The binder covers a patch of the bacterial ribosome assembly RNA-binding protein YhbY made of two helical stretches and the loops beside them. Hydrophobic side chains lie here among aspartates, a glutamate and an arginine.

The target sequence is: MITTKQRSQLKALANTLKPTVIIGKGDLTDNIINEIEVGLYNHEIVKVSALKSCESSARDMCDDVCRVLGCDPVIVVGNRFVVYKPTDKKDFEHLL

The starting design, a 90-residue minibinder, is: GYLVRVVERNGKYQLFVRVGGRLKDVEADSRETLERIARAFREVLRGGSDEERRRKRKEAFARLSDEEERRFARELREVLEEYLRRRARQ

A model of the two together, with the target as the first chain:
């Protein structure tokens, strides 16, 4: 679990991110979870955007992603959310 | 869509099932137990017509042999049945 200070640092980074995972009417699926997991492994932080066709809220999906992947919520705003997880990737310059 | 995934945490295992926007999980000491339940859910959720899915549900859960497996499957079955009901109304 990241600290309040760490979350603040990540929020600043999150503001500059482009969404790399888009969720539509299929909602959270195994494939979407795999995309987020790969993104966390490669970059430690992932911004996700939900289209209008997605029935679940960004808040609910963020909570569920964090339960499934063991990652931390960074921010939820509108139809987007950002999650964080430190990576075991070799020679990676860690964000925290 | 749906999500069915077994993960390992702290020497134990969790099966996550998300259908119709609702996430449920069960924990067990055996990955094999949860993987059998997961395969049953995937088999049902992958099926075609709603009638075929209901039939596959009966077959898949009848094949579970352990009382603990049946208990876990019963806990998760409510999520699946609600999903199938909502789809039948569409």
């Amino acid at each position: 679990m990241i600290t309040t200070k760490q979350r603040s640092q990540l929020k600043a980074l999150a503001n500059t991110l482009k969404p790399t995972v888009i969720i539509g009417k299929g909602d959270l699926t195994d494939n979407i979870i795999n995309e987020i997991e790969v993104g966390l492994y490669n970059h430690e932080i992932v911004k996700v955007s939900a289209l209008k066709s997605c029935e679940s809220s960004a808040r609910d999906m963020c909570d569920d992603v964090c339960r499934v992947l063991g990652c931390d919520p960074v921010i939820v705003v509108g139809n987007r959310f950002v999650v964080y997880k430190p990576t075991d990737k070799k020679d990676f310059e860690h964000l925290l | 869509g749906y999500l069915v995934r077994v993960v390992e945490r702290n020497g134990k295992y969790q099966l996550f099932v998300r259908v119709g926007g609702r996430l449920k999980d069960v924990e067990a000491d055996s990955r094999e137990t949860l993987e059998r339940i997961a395969r049953a859910f995937r088999e049902v959720l992958r099926g075609g017509s709603d009638e075929e899915r209901r039939r596959k549900r009966k077959e898949a859960f009848a094949r579970l042999s352990d009382e603990e497996e049946r208990r876990f499957a019963r806990e998760l079955r409510e999520v699946l049945e609600e999903y199938l009901r909502r789809r039948a109304r569409q």

The binder meets this surface mainly through three strands. The first runs past target T29, D30, I33, N34 and E37, while the second and third face the target helix bearing D64, R67 and V68. All structures here are modeled, so every effect on binding is a prediction rather than a measurement. Each mutant is made from, and compared with, the parent sequence, meaning the best design so far.

What happens with F to W at position 16, on the binder's second strand?

Prediction: The mutant is expected to bind about as well as the parent sequence, which stays in place. Tryptophan rests against target R67 and V68 just as phenylalanine does, suggesting room for a larger aromatic ring. The salt bridge from binder D25 to target R67 is lost, with no evident net cost.

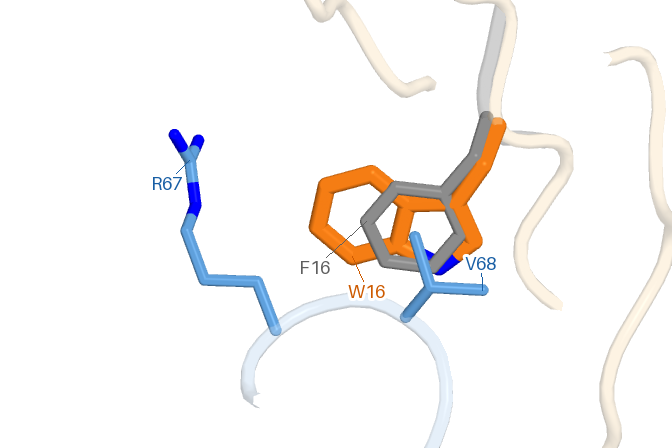
F to W at position 16 beside target R67 and V68, with the old side chain in gray, the new one in orange and target residues in blue. Only one of the repeated predictions is pictured each time, with dashes for its possible hydrogen bonds; only those that persist from model to model count as bonds in the text.

What does V to Y at position 4 do on the first strand?

Prediction: A weaker binder is expected, so valine stays. The backbone of binder V4 forms a hydrogen bond to target D30, whereas Y4 only grazes that residue. Since the lost bond involves the backbone, the bulky ring may act by shifting how the strand lies.

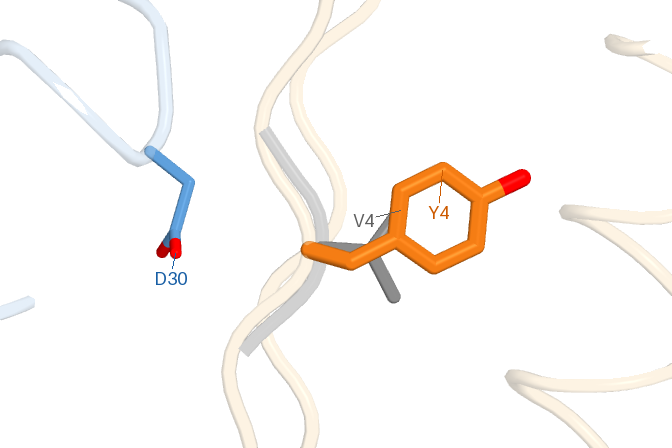
V to Y at position 4, with target D30.

How do F to L at position 16 and L to E at position 23 fare together?

Prediction: This mutant is expected to be a weaker binder and is set aside. Binder L16 keeps the contact with target R67 but loses V68. On the third strand, binder L23 lies against target D64, R67 and V68, while E23 instead puts a negative charge near target D60. The first strand also rearranges, gaining bonds to target D30 but losing contacts with I33, E37 and R67. Reduced packing and charge repulsion are both plausible causes.

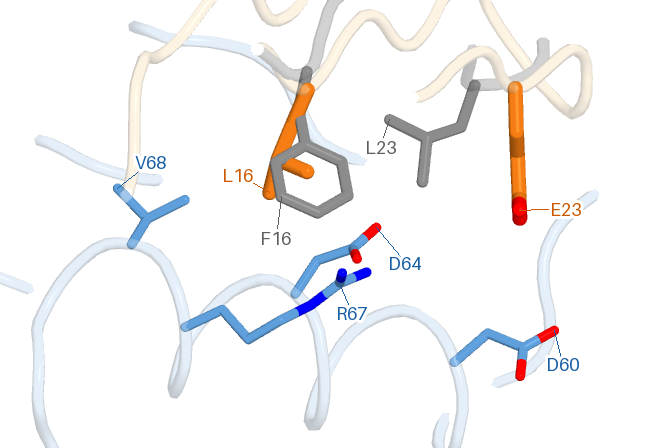
L to E at position 23 and F to L at position 16, with the old binder laid onto the new pose near target D60, D64, R67 and V68.

What follows from L to H at position 3 with F to R at position 16?

Prediction: The result is expected to be a far weaker binder, and neither substitution is kept. In the parent sequence, binder L3 sits against target T29, D30 and I33, and F16 against target R67 and V68. The mutant cannot be placed reliably on the target, so its contacts are unknown. Making both hydrophobic residues polar, with a positive charge near target R67, may be more than the interface tolerates.

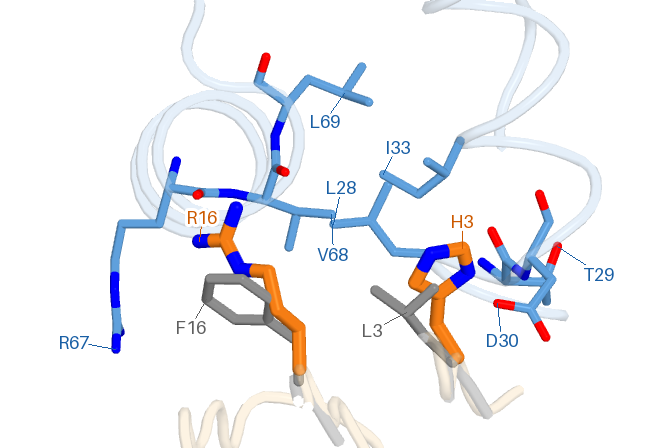
L to H at position 3 and F to R at position 16, laid onto the earlier design's pose, with target L28, T29, D30, I33, R67, V68 and L69.

How does V to I at position 7 affect the design?

Prediction: Binding is expected to stay about the same, and the parent sequence is retained. Both side chains at this first-strand position only brush target V68, so the extra carbon appears to add little.

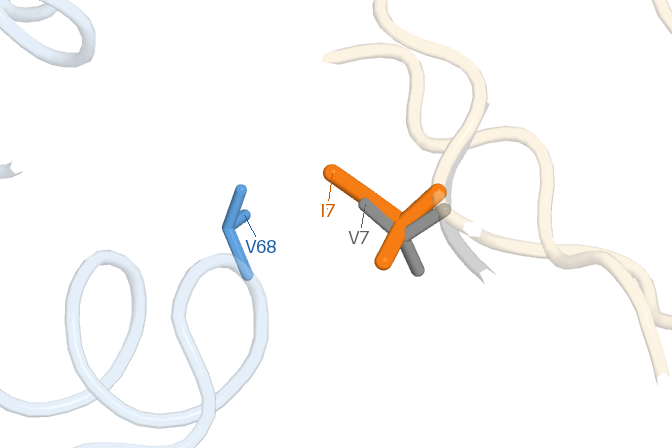
V to I at position 7, with target V68.

What is the effect of D to Q at position 25, on the third strand?

Prediction: A comparable binder is expected, and the substitution is not adopted. Binder D25 forms a salt bridge with target R67, while the neutral glutamine finds no lasting partner. The bridge seems dispensable, as charge pairs often are when water competes for them.

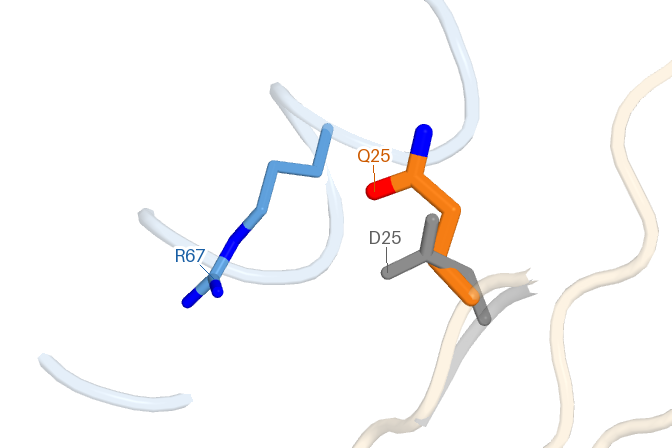
D to Q at position 25, with target R67.

What about V to L at position 7 combined with R to K at position 18?

Prediction: The pair is expected to give a weaker binder and is dropped. Binder L7 fits more closely against target V68 than valine does. On the second strand, binder R18 makes salt bridges to target D27 and D64, packs against L28 and D64, and hydrogen-bonds to S56. Lysine retains only the L28 packing and the D64 bridge. Its amine cannot span as many partners as arginine's broad end group, but either substitution could be responsible.

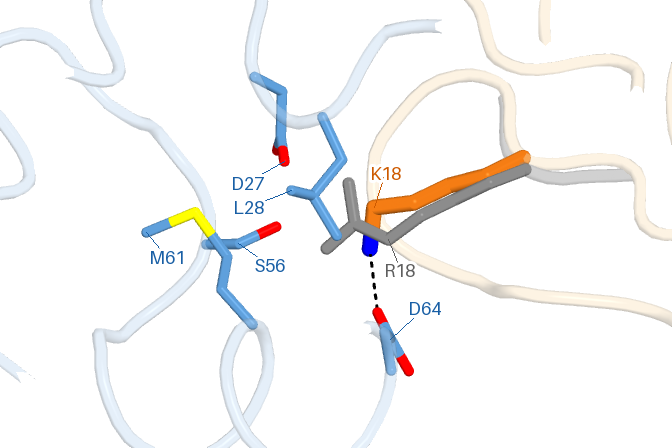
R to K at position 18, with target D27, L28, S56, M61 and D64.

How does the binder respond to V to Y at position 4 plus L to Y at position 23?

Prediction: A much weaker binder is expected, and the parent sequence stands. Binder Y4 again loses the backbone hydrogen bond to target D30, and Y23 touches target D64 and R67 but misses V68. Binder D25 loses its bridge to target R67, while binder R5 gains one to target D30. The drop exceeds that for Y4 alone, suggesting that Y23 adds a cost in this setting.

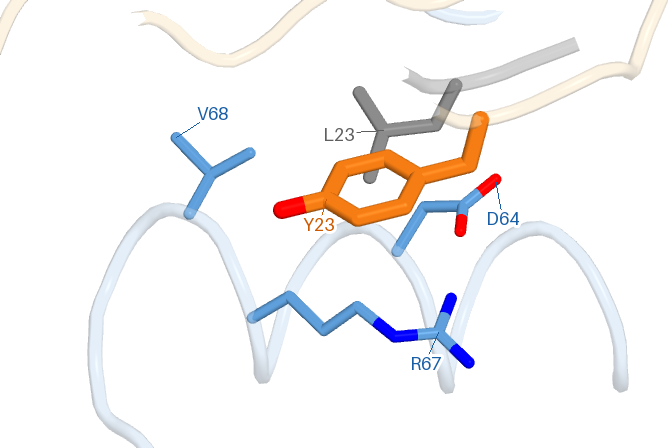
L to Y at position 23, with target D64, R67 and V68.

What does L to N at position 23 do?

Prediction: This mutant is expected to be a weaker binder, so leucine remains. Asparagine trades the packing against target D64, R67 and V68 for a hydrogen bond to D64. Binder R9 loses its bonds to the target backbone and binder R18 its packing against target D64, although binder L3 and R5 pick up contacts. Like glutamate and tyrosine here, asparagine gives up target V68, which suggests that leucine's nonpolar fit matters.

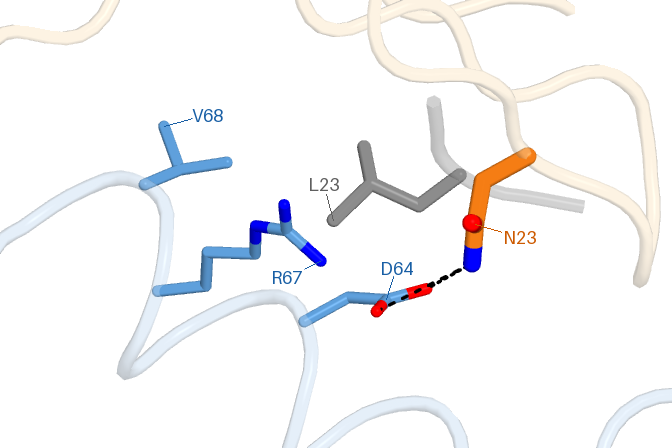
L to N at position 23, with target D64, R67 and V68.

What comes of L to A at position 3?

Prediction: The mutant is expected to be a similar binder and does not replace the parent sequence. Alanine still meets target T29 and D30 but is too short to reach I33. That part of leucine's contact apparently contributes little.

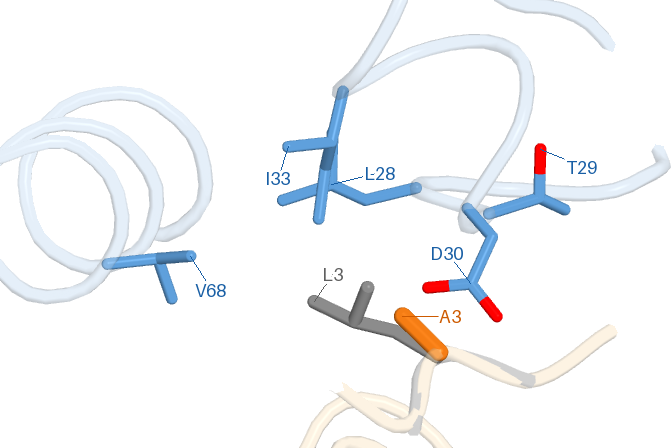
L to A at position 3, with target L28, T29, D30, I33 and V68.

How do N to G at position 10 and R to S at position 46 change things?

Prediction: The mutant is expected to be a stronger binder and becomes the parent sequence. Binder position 10 lies in a loop and position 46 in the first helix, and neither holds a steady contact with the target before or after. The contacts therefore do not explain the gain. Glycine might ease a turn, but the two substitutions are not tested separately.

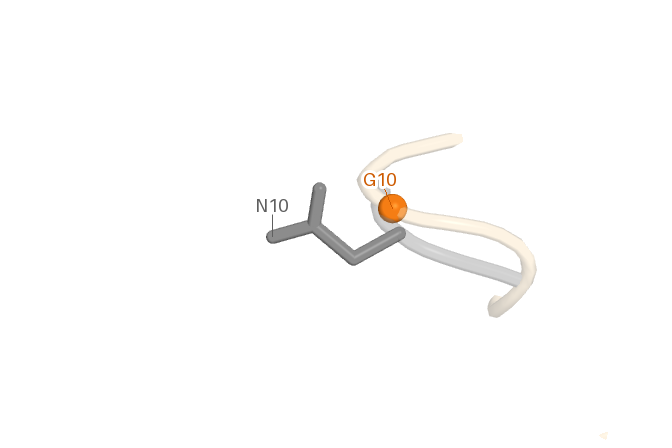
N to G at position 10, with no target residue close enough to be drawn.

What happens with G to N at position 1 and R to A at position 5?

Prediction: This combination is expected to be a far weaker binder and is discarded. Binder R5 lies along target I33, hydrogen-bonds to N34 and pairs its charge with E37, whereas alanine merely skims target D30. At the binder's tip, N1 settles against target G26, where glycine has only light contact with G26 and T29. Losing the arginine is the likelier cause, though it is not isolated.

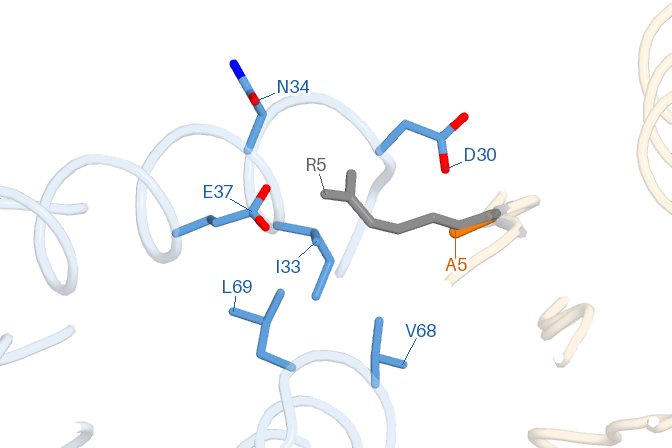
R to A at position 5, with target D30, I33, N34, E37, V68 and L69.

What is the effect of R to K at position 53, in the binder's second helix?

Prediction: A stronger binder is expected, and K53 joins G10 and S46 in the parent sequence. The positive charge is preserved, and neither side chain steadily touches the target. Elsewhere, binder R18 stops packing against target D64 but keeps the salt bridge. Nothing in these contacts accounts for the improvement.

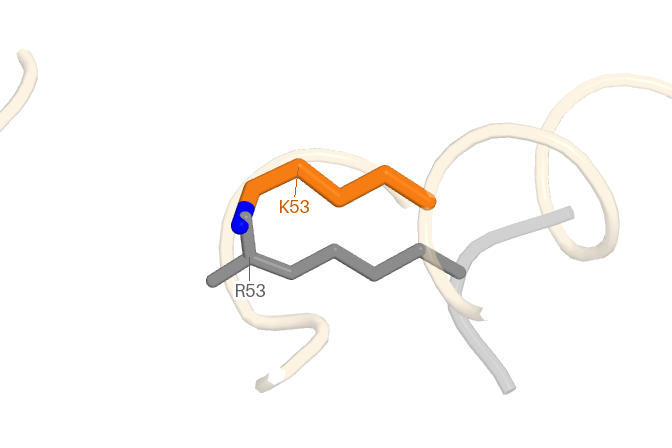
R to K at position 53, with no target residue near enough to be shown.

How does R to Y at position 18 fare alongside S to E at position 65?

Prediction: Little change in binding is expected, and neither substitution is carried forward. Binder Y18 lies against target D27 and L28, giving up arginine's salt bridges to D27 and D64 and its hydrogen bond to S56. Ring packing may offset those losses. Binder position 65, in a loop, has no stable target contact in either form.

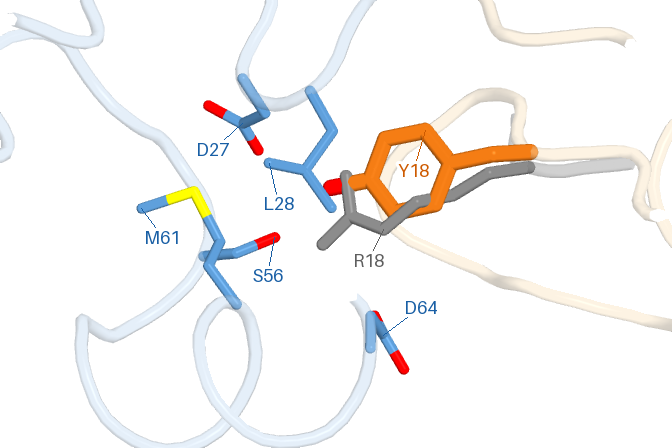
R to Y at position 18, with target D27, L28, S56, M61 and D64.

What about Y to K at position 2 together with L to F at position 3?

Prediction: The mutant is expected to be a weaker binder, leaving the parent sequence unchanged. Binder position 2 only grazes target L28, T29 and D30 with either residue. Binder F3 keeps leucine's contacts and adds target L28 and V68, so lost packing does not explain the result. The ring may crowd the site, or Y2 may help the binder hold its shape.

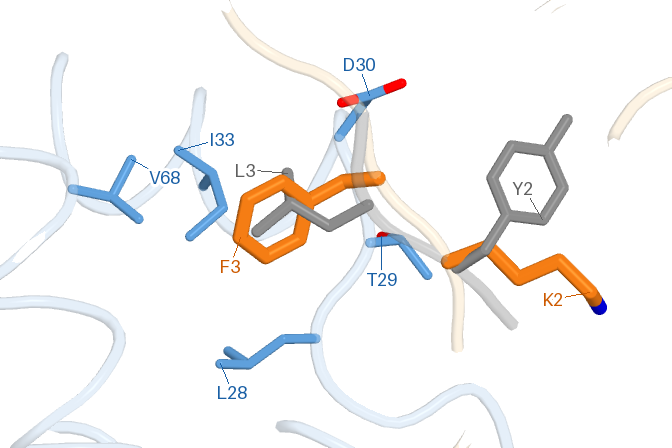
L to F at position 3 and Y to K at position 2, with target L28, T29, D30, I33 and V68.

What does R to Y at position 18 do by itself?

Prediction: It is expected to give an equivalent binder, and arginine is retained. Tyrosine again replaces the polar network with packing against target D27 and L28. Binder Y2 also gains a backbone-to-backbone hydrogen bond with target D30, and binder L3 reaches target V68. A positive charge at position 18 thus seems optional when other contacts can compensate.

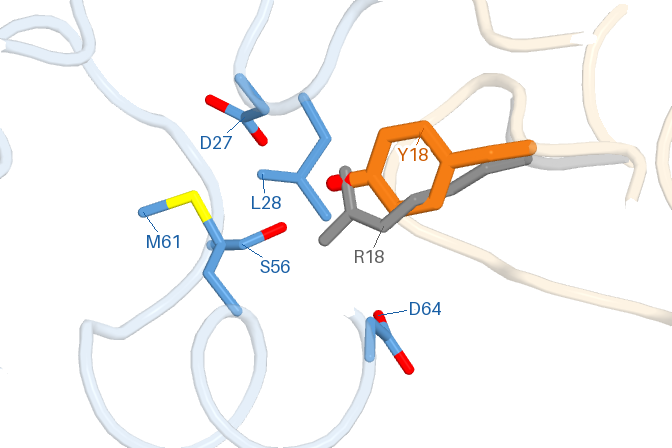
R to Y at position 18, shown among target D27, L28, S56, M61 and D64.

What follows from R to D at position 9, on the first strand?

Prediction: A weaker binder is expected, and the substitution is rejected. Binder R9 hydrogen-bonds to the backbone of target R67 and V68, while aspartate makes no lasting contact. These target residues lie near the end of a helix, where exposed carbonyl oxygens probably suit a long, positive hydrogen-bond donor better than a short acid.

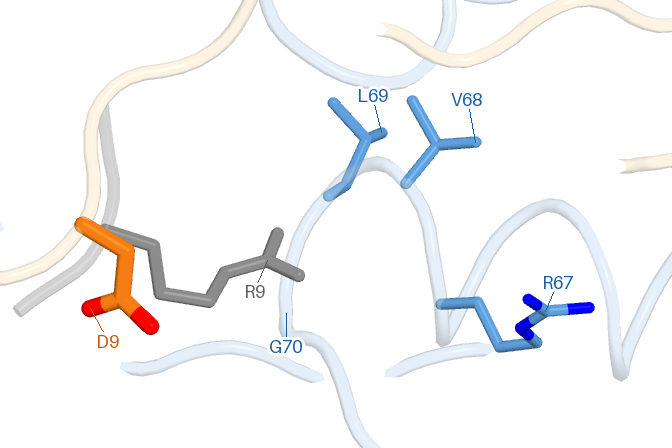
R to D at position 9, with target R67, V68, L69 and G70.

The best design overall carries N to G at position 10, R to S at position 46 and R to K at position 53. Its sequence is: GYLVRVVERGGKYQLFVRVGGRLKDVEADSRETLERIARAFREVLSGGSDEEKRRKRKEAFARLSDEEERRFARELREVLEEYLRRRARQ

It is expected to be a far stronger binder than the starting design. Its interface is modeled with confidence and closely resembles the original, with an added backbone-to-backbone hydrogen bond between binder G1 and target G26.

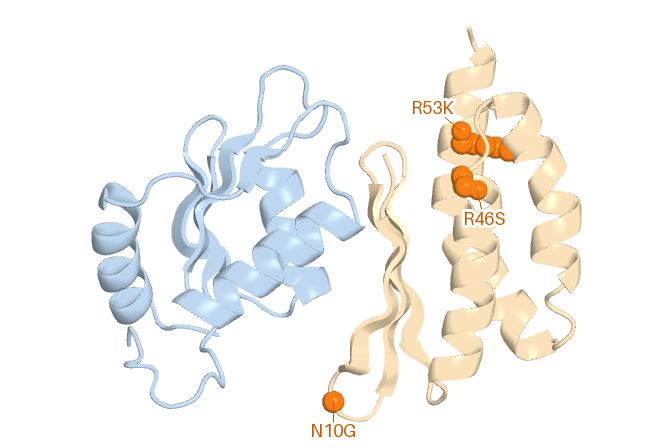
The whole final complex, with the target in pale blue, the binder in pale orange and side chains that differ from the start as orange spheres.

Against this target, the predictions favor a binder with leucine at position 23 covering target D64, R67 and V68, and an aromatic ring, F or W, beside it at position 16. They favor arginine at position 9 for the end of that target helix, and valine at position 4, which preserves the backbone bond to target D30. Arginine at position 5, spanning target I33, N34 and E37, also looks important, although the losses at positions 5 and 16 come only from double mutants.

There is more freedom at binder position 3 (L or A), 7 (V or I), 18 (R or Y) and 25 (D or Q). The predictions disfavor tyrosine at position 4, aspartate at position 9 and polar replacements at position 23, and extra contacts alone do not ensure a gain. The predicted improvements all come from substitutions with no steady target contact, made while the side chains that carry the interface are left in place.